# Designing a nanobody against S-adenosylmethionine decarboxylase

The target is a bacterial S-adenosylmethionine decarboxylase proenzyme: MPTLGKHIIVELSGCSEEEINDISKVEDLMNQAAKKANANIIKSVFHKFSPMGVSGVVVISESHLSIHTWPELGYAAIDVYTCGSTTKPFKACYFLAQKFKAKKIKATYIIRGIEKKSKNNNYNFYTHKIKMVEGNVNTLKILPTLVKKIPLNNHKNNNHKSNILLLAGEK

The starting nanobody, numbered sequentially rather than by an antibody scheme: EVQLVESGGGLVQAGESLRLSCAASGSIASARYAGWYRQPPGKQREGVAAILRSGYTDYAESVKGRFAISKANAKNTVYLQMNSLRPEDTAVYYCKVQEGLVEYWGQGTQVTVSS

Here is the predicted structure of the unmutated complex.
Amino acid sequence: MPTLGKHIIVELSGCSEEEINDISKVEDLMNQAAKKANANIIKSVFHKFSPMGVSGVVVISESHLSIHTWPELGYAAIDVYTCGSTTKPFKACYFLAQKFKAKKIKATYIIRGIEKKSKNNNYNFYTHKIKMVEGNVNTLKILPTLVKKIPLNNHKNNNHKSNILLLAGEK
Amino acid sequence: EVQLVESGGGLVQAGESLRLSCAASGSIASARYAGWYRQPPGKQREGVAAILRSGYTDYAESVKGRFAISKANAKNTVYLQMNSLRPEDTAVYYCKVQEGLVEYWGQGTQVTVSS
């Protein structure tokens, strides 16, 4: 059964304060990340908070990317939501982690819009959390284009034993 | 638990300078954020300047180049040097310190800039 979307929720820690506080850099990098995800950009909207912080959205034909930064914490919260089979949302996540000079990444991969037929021939839409990945960005040798699929049998949120290498498809 | 008391406000002429002080009741050396906000008459509170534990600073565009934030950890004090003051800088100025996710605010000090 096809799914409607791939959603990656990303926590970037230890980011460069300057890189995540500059609205022009953040907007440019978010647009580049959408292109790395093989997505078609429609428009973007970004706001600089005074004195610090950036929030923004890149609208794509395949859904969206979003960000909010806390330079005072070295932290960026990112959403990468894409539909279709040709998008590569992990490439966007890896690209942003590198460009913001994050030291750590946590990524939660969620499948959304899983359509299931009930016994009455009715259809419902479900979500399924596949994986949480955690790692040190600077020590990872990751190929973000090669992501191994994880079986759809995890029903708990576990923040343990995840590896950015699996998201990138290395080993 | 940190209490913040602002001082150094007052009435000045356009083009003059003021230095605001924010005295903290406890150590601010571990604070990740210290900043100044202001509320102009009849307007919403707005961010003016911030300094992070690393020493990184940023400013509202309207004050960049005229205002300078600093802190003295040994004195548990945050400063705002305000140069080339303009009538539109008239506001109540508030100090904020953030420790982890906990925010502390001062009571504010009035700054009035006459033309």

Every structure and change in binding described here is computed, not measured.

Candidate 1. The binder's Ser54, in CDR2, hydrogen-bonds to the target's Glu17. What does Ser54→Leu do? Result: predicted affinity is much lower, and the starting design remains the incumbent. No reliable binding pose emerges. Leucine has no hydroxyl to offer Glu17, so it probably trades a useful bond for a greasy group beside a charge.

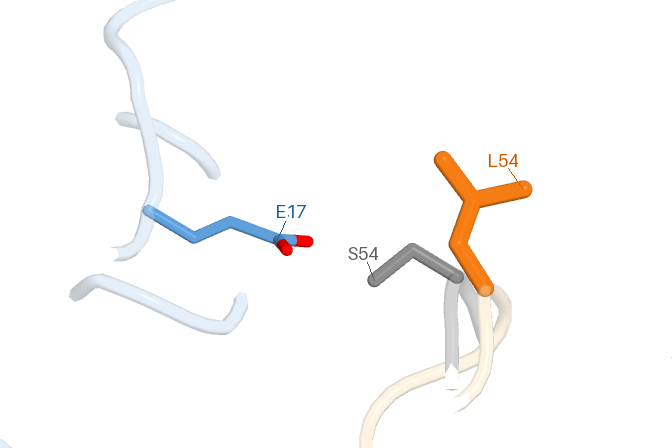
Ser54→Leu overlaid on the earlier pose, with the old side chain in gray, the new one in orange and the target's Glu17 in blue. The close-ups each come from a single predicted structure, whose polar contacts are dashed; a bond that most other predictions lack is treated as absent in the text.

Candidate 2. The binder's Asp58 forms a salt bridge with target Lys48, hydrogen-bonds to Asn21 and rests against Met52. How does Asp58→Asn fare? Result: predicted affinity is lower, so the incumbent stays. The binder's placement becomes uncertain. Asparagine keeps the size but changes the charge and hydrogen-bonding pattern, and either difference could matter.

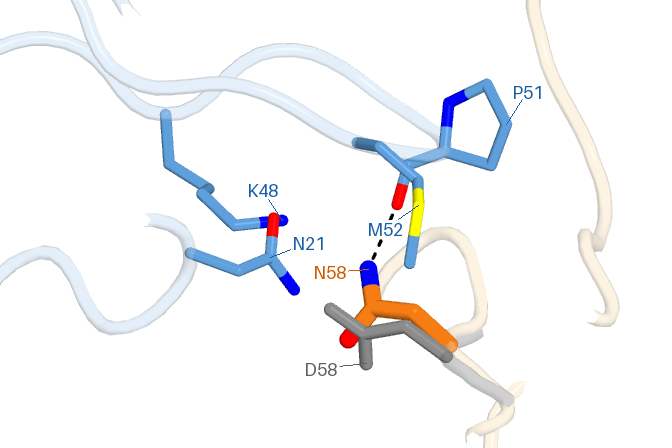
Asp58→Asn with target residues Asn21, Lys48, Pro51 and Met52.

Candidate 3. In the binder's CDR1, Tyr33 lies against the target's Glu72. What follows from Tyr33→Met? Result: predicted affinity is higher, and this candidate becomes the incumbent. Methionine touches the same residue, so the contacts alone don't explain the gain. Its flexible chain may fit along Glu72 more easily than a rigid ring.

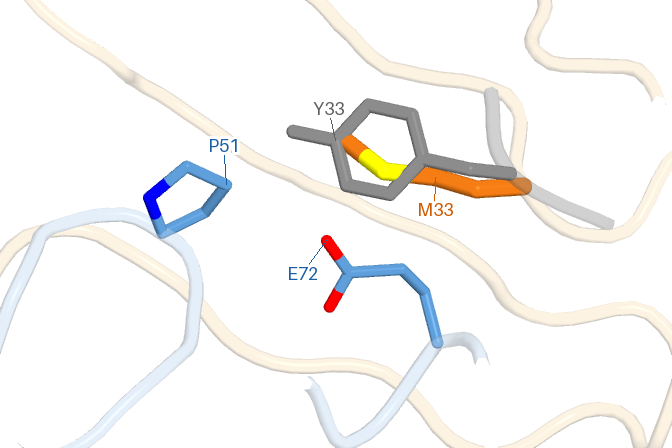
Tyr33→Met beside the target's Pro51 and Glu72.

Candidate 4. The binder's Arg32 contacts target Leu73, while its Ala50 sits against target Pro51 and Met52. What happens with Arg32→Ala + Ala50→Val? Result: the pair has lower predicted affinity and is dropped. Ala32 only grazes target Glu72, and Val50 keeps both of alanine's partners. Nearby, binder Tyr56 stops packing against target Asn21, and binder Asp58 loses target Met52. Removing arginine's reach or crowding CDR2 with valine could each be responsible.

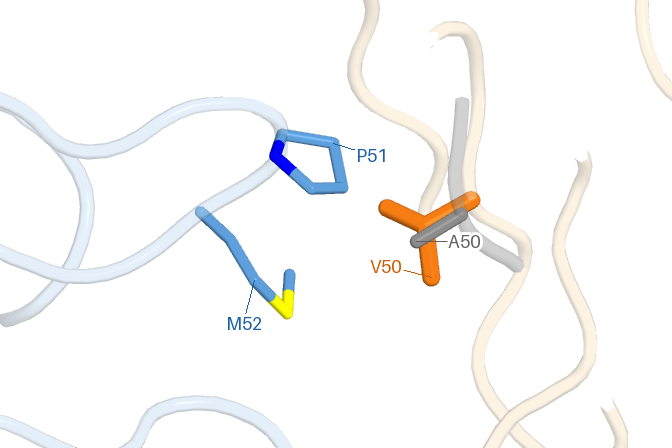
Ala50→Val against the target's Pro51 and Met52.

Candidate 5. The binder's Leu52 nestles among target Glu17, Met52 and Glu72, and its CDR3 residue Leu101 brushes target Leu73. What comes of Leu52→Arg + Leu101→Glu? Result: predicted affinity is far lower, and both leucines stay. The model finds no convincing pose. Arginine might seem suited to two glutamates, but this spot may need compact, nonpolar packing instead. The new charge at position 101 could also contribute.

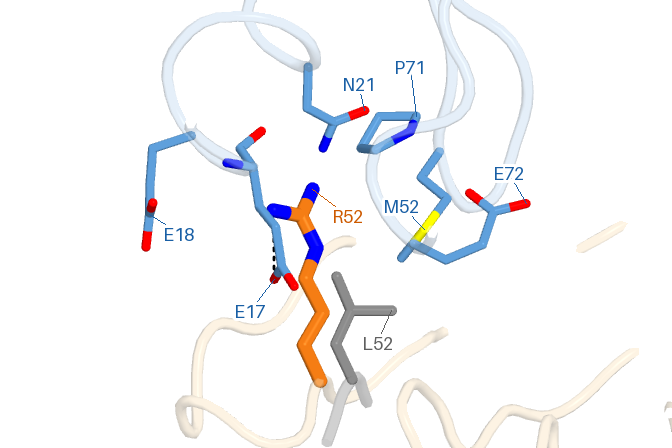
Leu52→Arg amid target residues including Glu17, Met52 and Glu72.

Candidate 6. Binder Asp58 engages the target's Asn21, Lys48 and Met52. How does Asp58→Met compare? Result: the incumbent holds, as predicted affinity is much lower. There is no dependable pose to inspect. A long, nonpolar side chain probably fits poorly here and cannot replace aspartate's polar bonds.

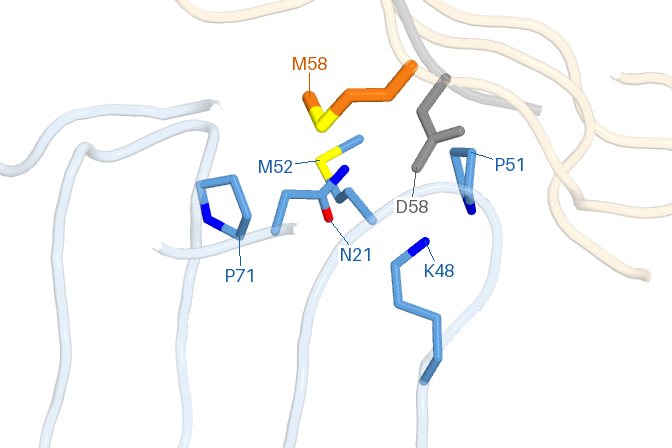
Asp58→Met with the target's Asn21, Lys48, Pro51, Met52 and Pro71.

Candidate 7. What is the effect of Leu52→Phe, which puts an aromatic ring where the binder meets target Glu17, Met52 and Glu72? Result: predicted affinity is far lower, and leucine is retained. The binder cannot be placed with confidence. Since both side chains are hydrophobic, the ring's bulk or flat shape is the likely problem.

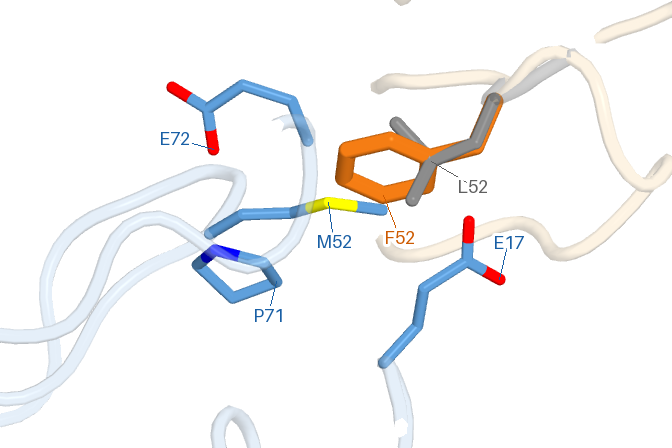
Leu52→Phe overlaid on the earlier pose, near target Glu17, Met52, Pro71 and Glu72.

Candidate 8. The binder's Arg53 has no consistent contact with the target, whereas its Asp58 reaches target Asn21, Lys48 and Met52. What does Arg53→Lys + Asp58→Ser bring? Result: predicted affinity is higher, and both substitutions enter the incumbent. Ser58 gives up the salt bridge, keeps the Asn21 hydrogen bond and Met52 contact, and adds a hydrogen bond to the backbone of target Pro51. Binder Ala50 loses touch with Met52, and Lys53 finds no lasting partner. The short hydroxyl's backbone bond is a plausible source of the gain, though the two substitutions cannot be separated.

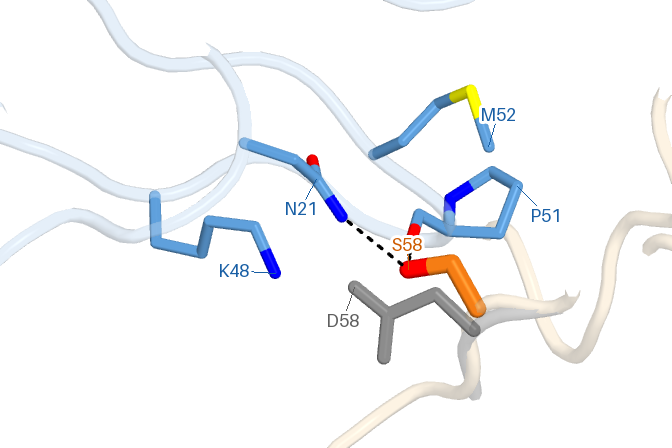
Asp58→Ser among the target's Asn21, Lys48, Pro51 and Met52.

Candidate 9. Binder Ala50 now rests on target Pro51 alone, which binder Tyr59 only skims. Where does Ala50→Val + Tyr59→Ile lead? Result: to much lower predicted affinity, so neither is kept. Val50 reaches both Pro51 and Met52 on the target, while Ile59 still only skims Pro51. These contacts don't account for the loss. Valine may crowd the interface, or Tyr59 may help support the binder's own fold.

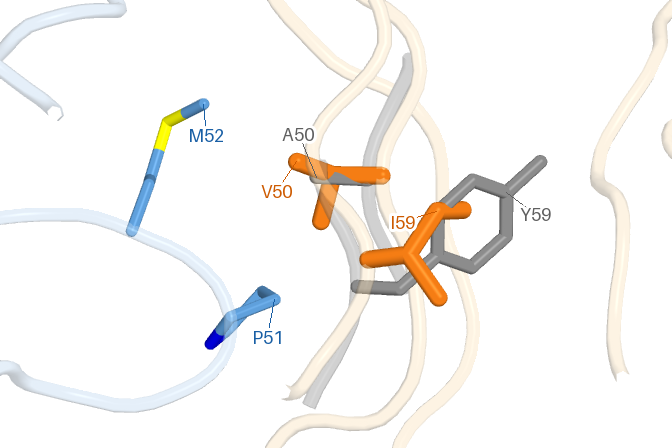
Ala50→Val + Tyr59→Ile near the target's Pro51 and Met52.

Candidate 10. Binder Leu52 touches target Glu17, Met52 and Glu72, and binder Ser58 bonds to target Asn21 and Pro51 while contacting Met52. How does Leu52→Tyr + Ser58→Leu perform? Result: predicted affinity is far lower, leaving the incumbent unchanged. No trustworthy pose is found. Both substitutions add bulk around Met52, and one removes serine's hydrogen bonds, so either could be at fault.

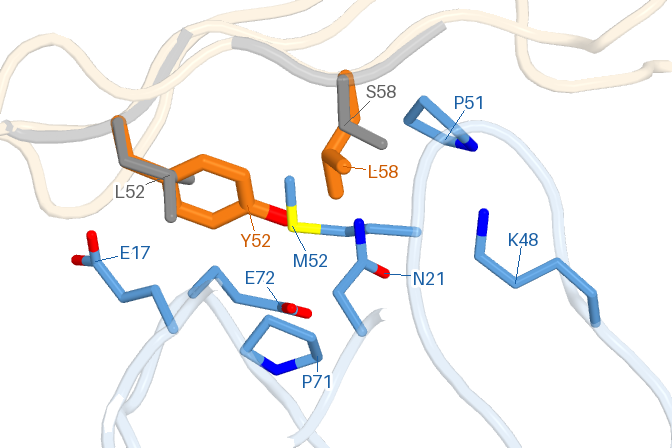
Leu52→Tyr + Ser58→Leu overlaid on the earlier pose, with target residues including Glu17, Asn21, Pro51, Met52 and Glu72.

Candidate 11. What about Leu52→Asn, which offers target Glu17, Met52 and Glu72 a polar side chain of roughly leucine's size? Result: predicted affinity is lower, and the substitution is set aside. The binder's Asn52 hydrogen-bonds to Glu17 and still meets Glu72, but no longer touches Met52. The new bond apparently fails to repay the lost hydrophobic packing.

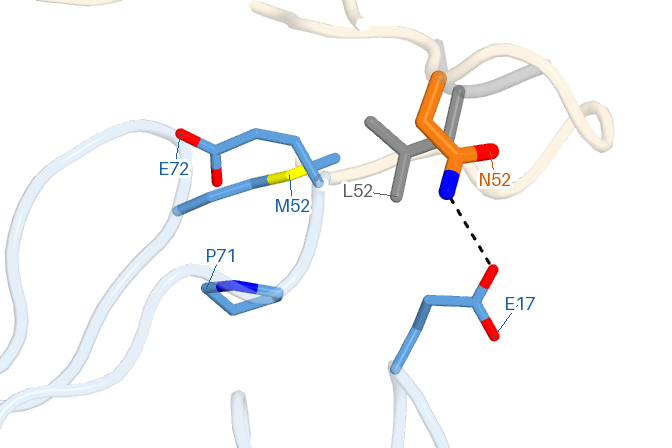
Leu52→Asn with the target's Glu17, Met52, Pro71 and Glu72.

Candidate 12. Binder Ala50 contacts target Pro51, and binder Ser58 links to target Asn21, Pro51 and Met52. What does Ala50→Thr + Ser58→Ala change? Result: predicted affinity is much lower, and the incumbent stands. The pose is unresolved. Alanine lacks the hydroxyl behind serine's hydrogen bonds, while threonine adds a branch beside Pro51, and both changes may carry a cost.

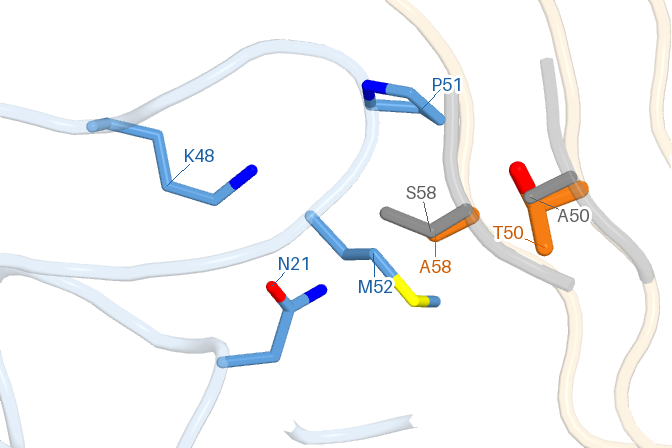
Ala50→Thr + Ser58→Ala beside target Asn21, Lys48, Pro51 and Met52.

Candidate 13. How does Leu52→Tyr behave alone, replacing the binder's leucine between target Glu17, Met52 and Glu72? Result: predicted affinity is far lower, so leucine remains. Tyr52 lies against target Glu17, Pro71 and Glu72, but neither it nor binder Ser58 contacts Met52. Binder Arg32 gains packing with Glu72 and hydrogen bonds to the backbone of target Glu72 and Leu73. The fit around Met52 seems to matter more than these additions.

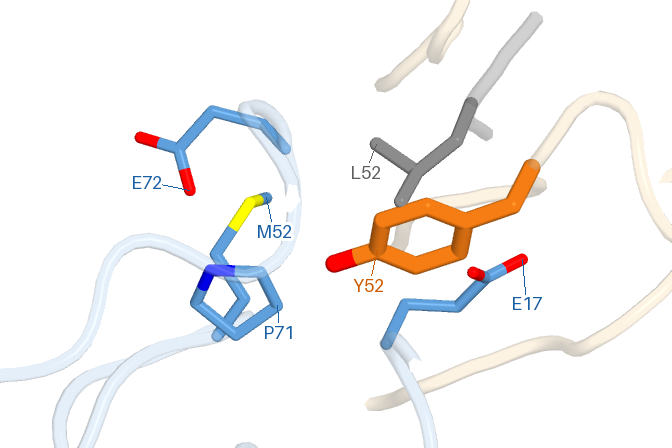
Leu52→Tyr among the target's Glu17, Met52, Pro71 and Glu72.

Candidate 14. The methyl group of binder Ala50 sits on target Pro51. What happens with Ala50→Tyr? Result: this candidate is discarded, with much lower predicted affinity. Tyr50 still touches Pro51, but the binder adopts a different pose, suggesting that the original arrangement has no room for the ring.

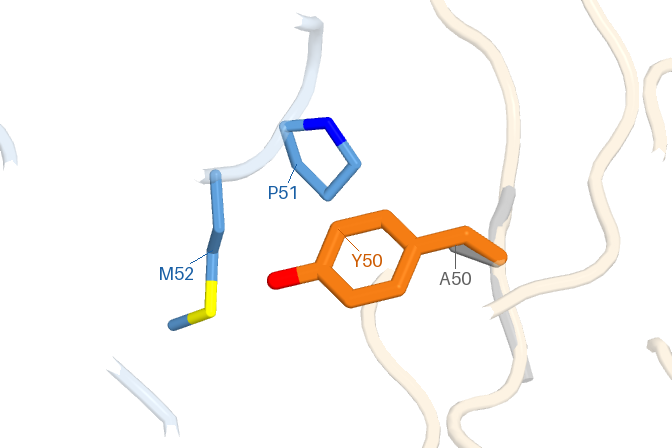
Ala50→Tyr near target Pro51 and Met52, with the old binder overlaid on the new pose.

Candidate 15. What does Ala50→Trp do at the same binder contact with target Pro51? Result: predicted affinity is far lower, and alanine stays. No clear pose emerges. Every candidate that enlarges this residue has lost ground, which points to a tight space against the target's loop.

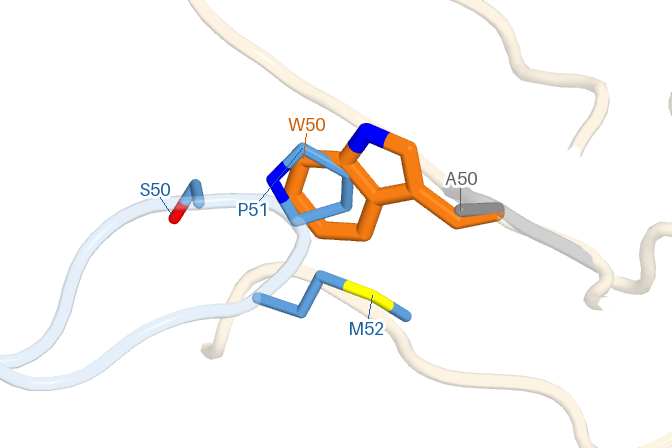
Ala50→Trp overlaid on the earlier pose, beside target Ser50, Pro51 and Met52.

Candidate 16. In the binder's CDR3, Gln98 makes only glancing contact with target Glu72 and Leu73. How does Gln98→Leu fare? Result: predicted affinity is higher, making this the new incumbent. Leu98 settles against Glu72. Glutamate has a nonpolar stretch below its charged tip, and leucine probably covers it better than glutamine does.

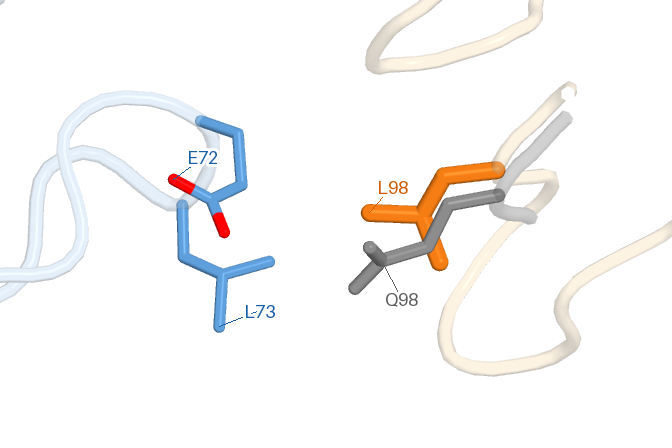
Gln98→Leu with the target's Glu72 and Leu73.

The best design overall carries Tyr33→Met + Arg53→Lys + Asp58→Ser + Gln98→Leu. Its predicted affinity is much higher than the starting nanobody's, and its interface is modelled with confidence.

Its sequence: EVQLVESGGGLVQAGESLRLSCAASGSIASARMAGWYRQPPGKQREGVAAILKSGYTSYAESVKGRFAISKANAKNTVYLQMNSLRPEDTAVYYCKVLEGLVEYWGQGTQVTVSS

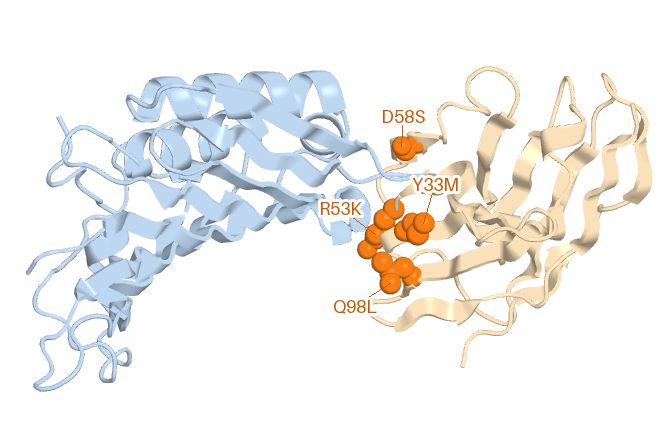
The whole final complex, with the target in pale blue, the binder in pale orange and the side chains that differ from the start as orange spheres.

So what does this target want from a binder? The predictions favor a close fit around its Pro51 and Met52 loop, supplied mostly by CDR2. The binder's small Ala50 and framework Tyr37 rest on Pro51, while its aliphatic Leu52 spans target Met52, Glu17 and Glu72.

Around that core, the predictions favor hydroxyl groups. Binder Ser54 bonds to target Glu17, and binder Tyr56 bonds to target Asn21 while lying across Glu17, Glu18 and Met52. Binder Ser58, tested only alongside Lys53, bonds to target Asn21 and the Pro51 backbone, and the salt bridge to target Lys48 appears dispensable in that setting. At the target's Glu72, nonaromatic hydrophobic side chains are preferred, namely the binder's Met33 and Leu98. Next to them, binder Arg32 and Leu101 cover target Leu73.

On the binder, the predictions argue against enlarging Ala50, making Leu52 aromatic or polar, and putting nonpolar side chains at positions 54 and 58. They also suggest that extra hydrogen bonds are a poor trade for lost packing against the target's Met52.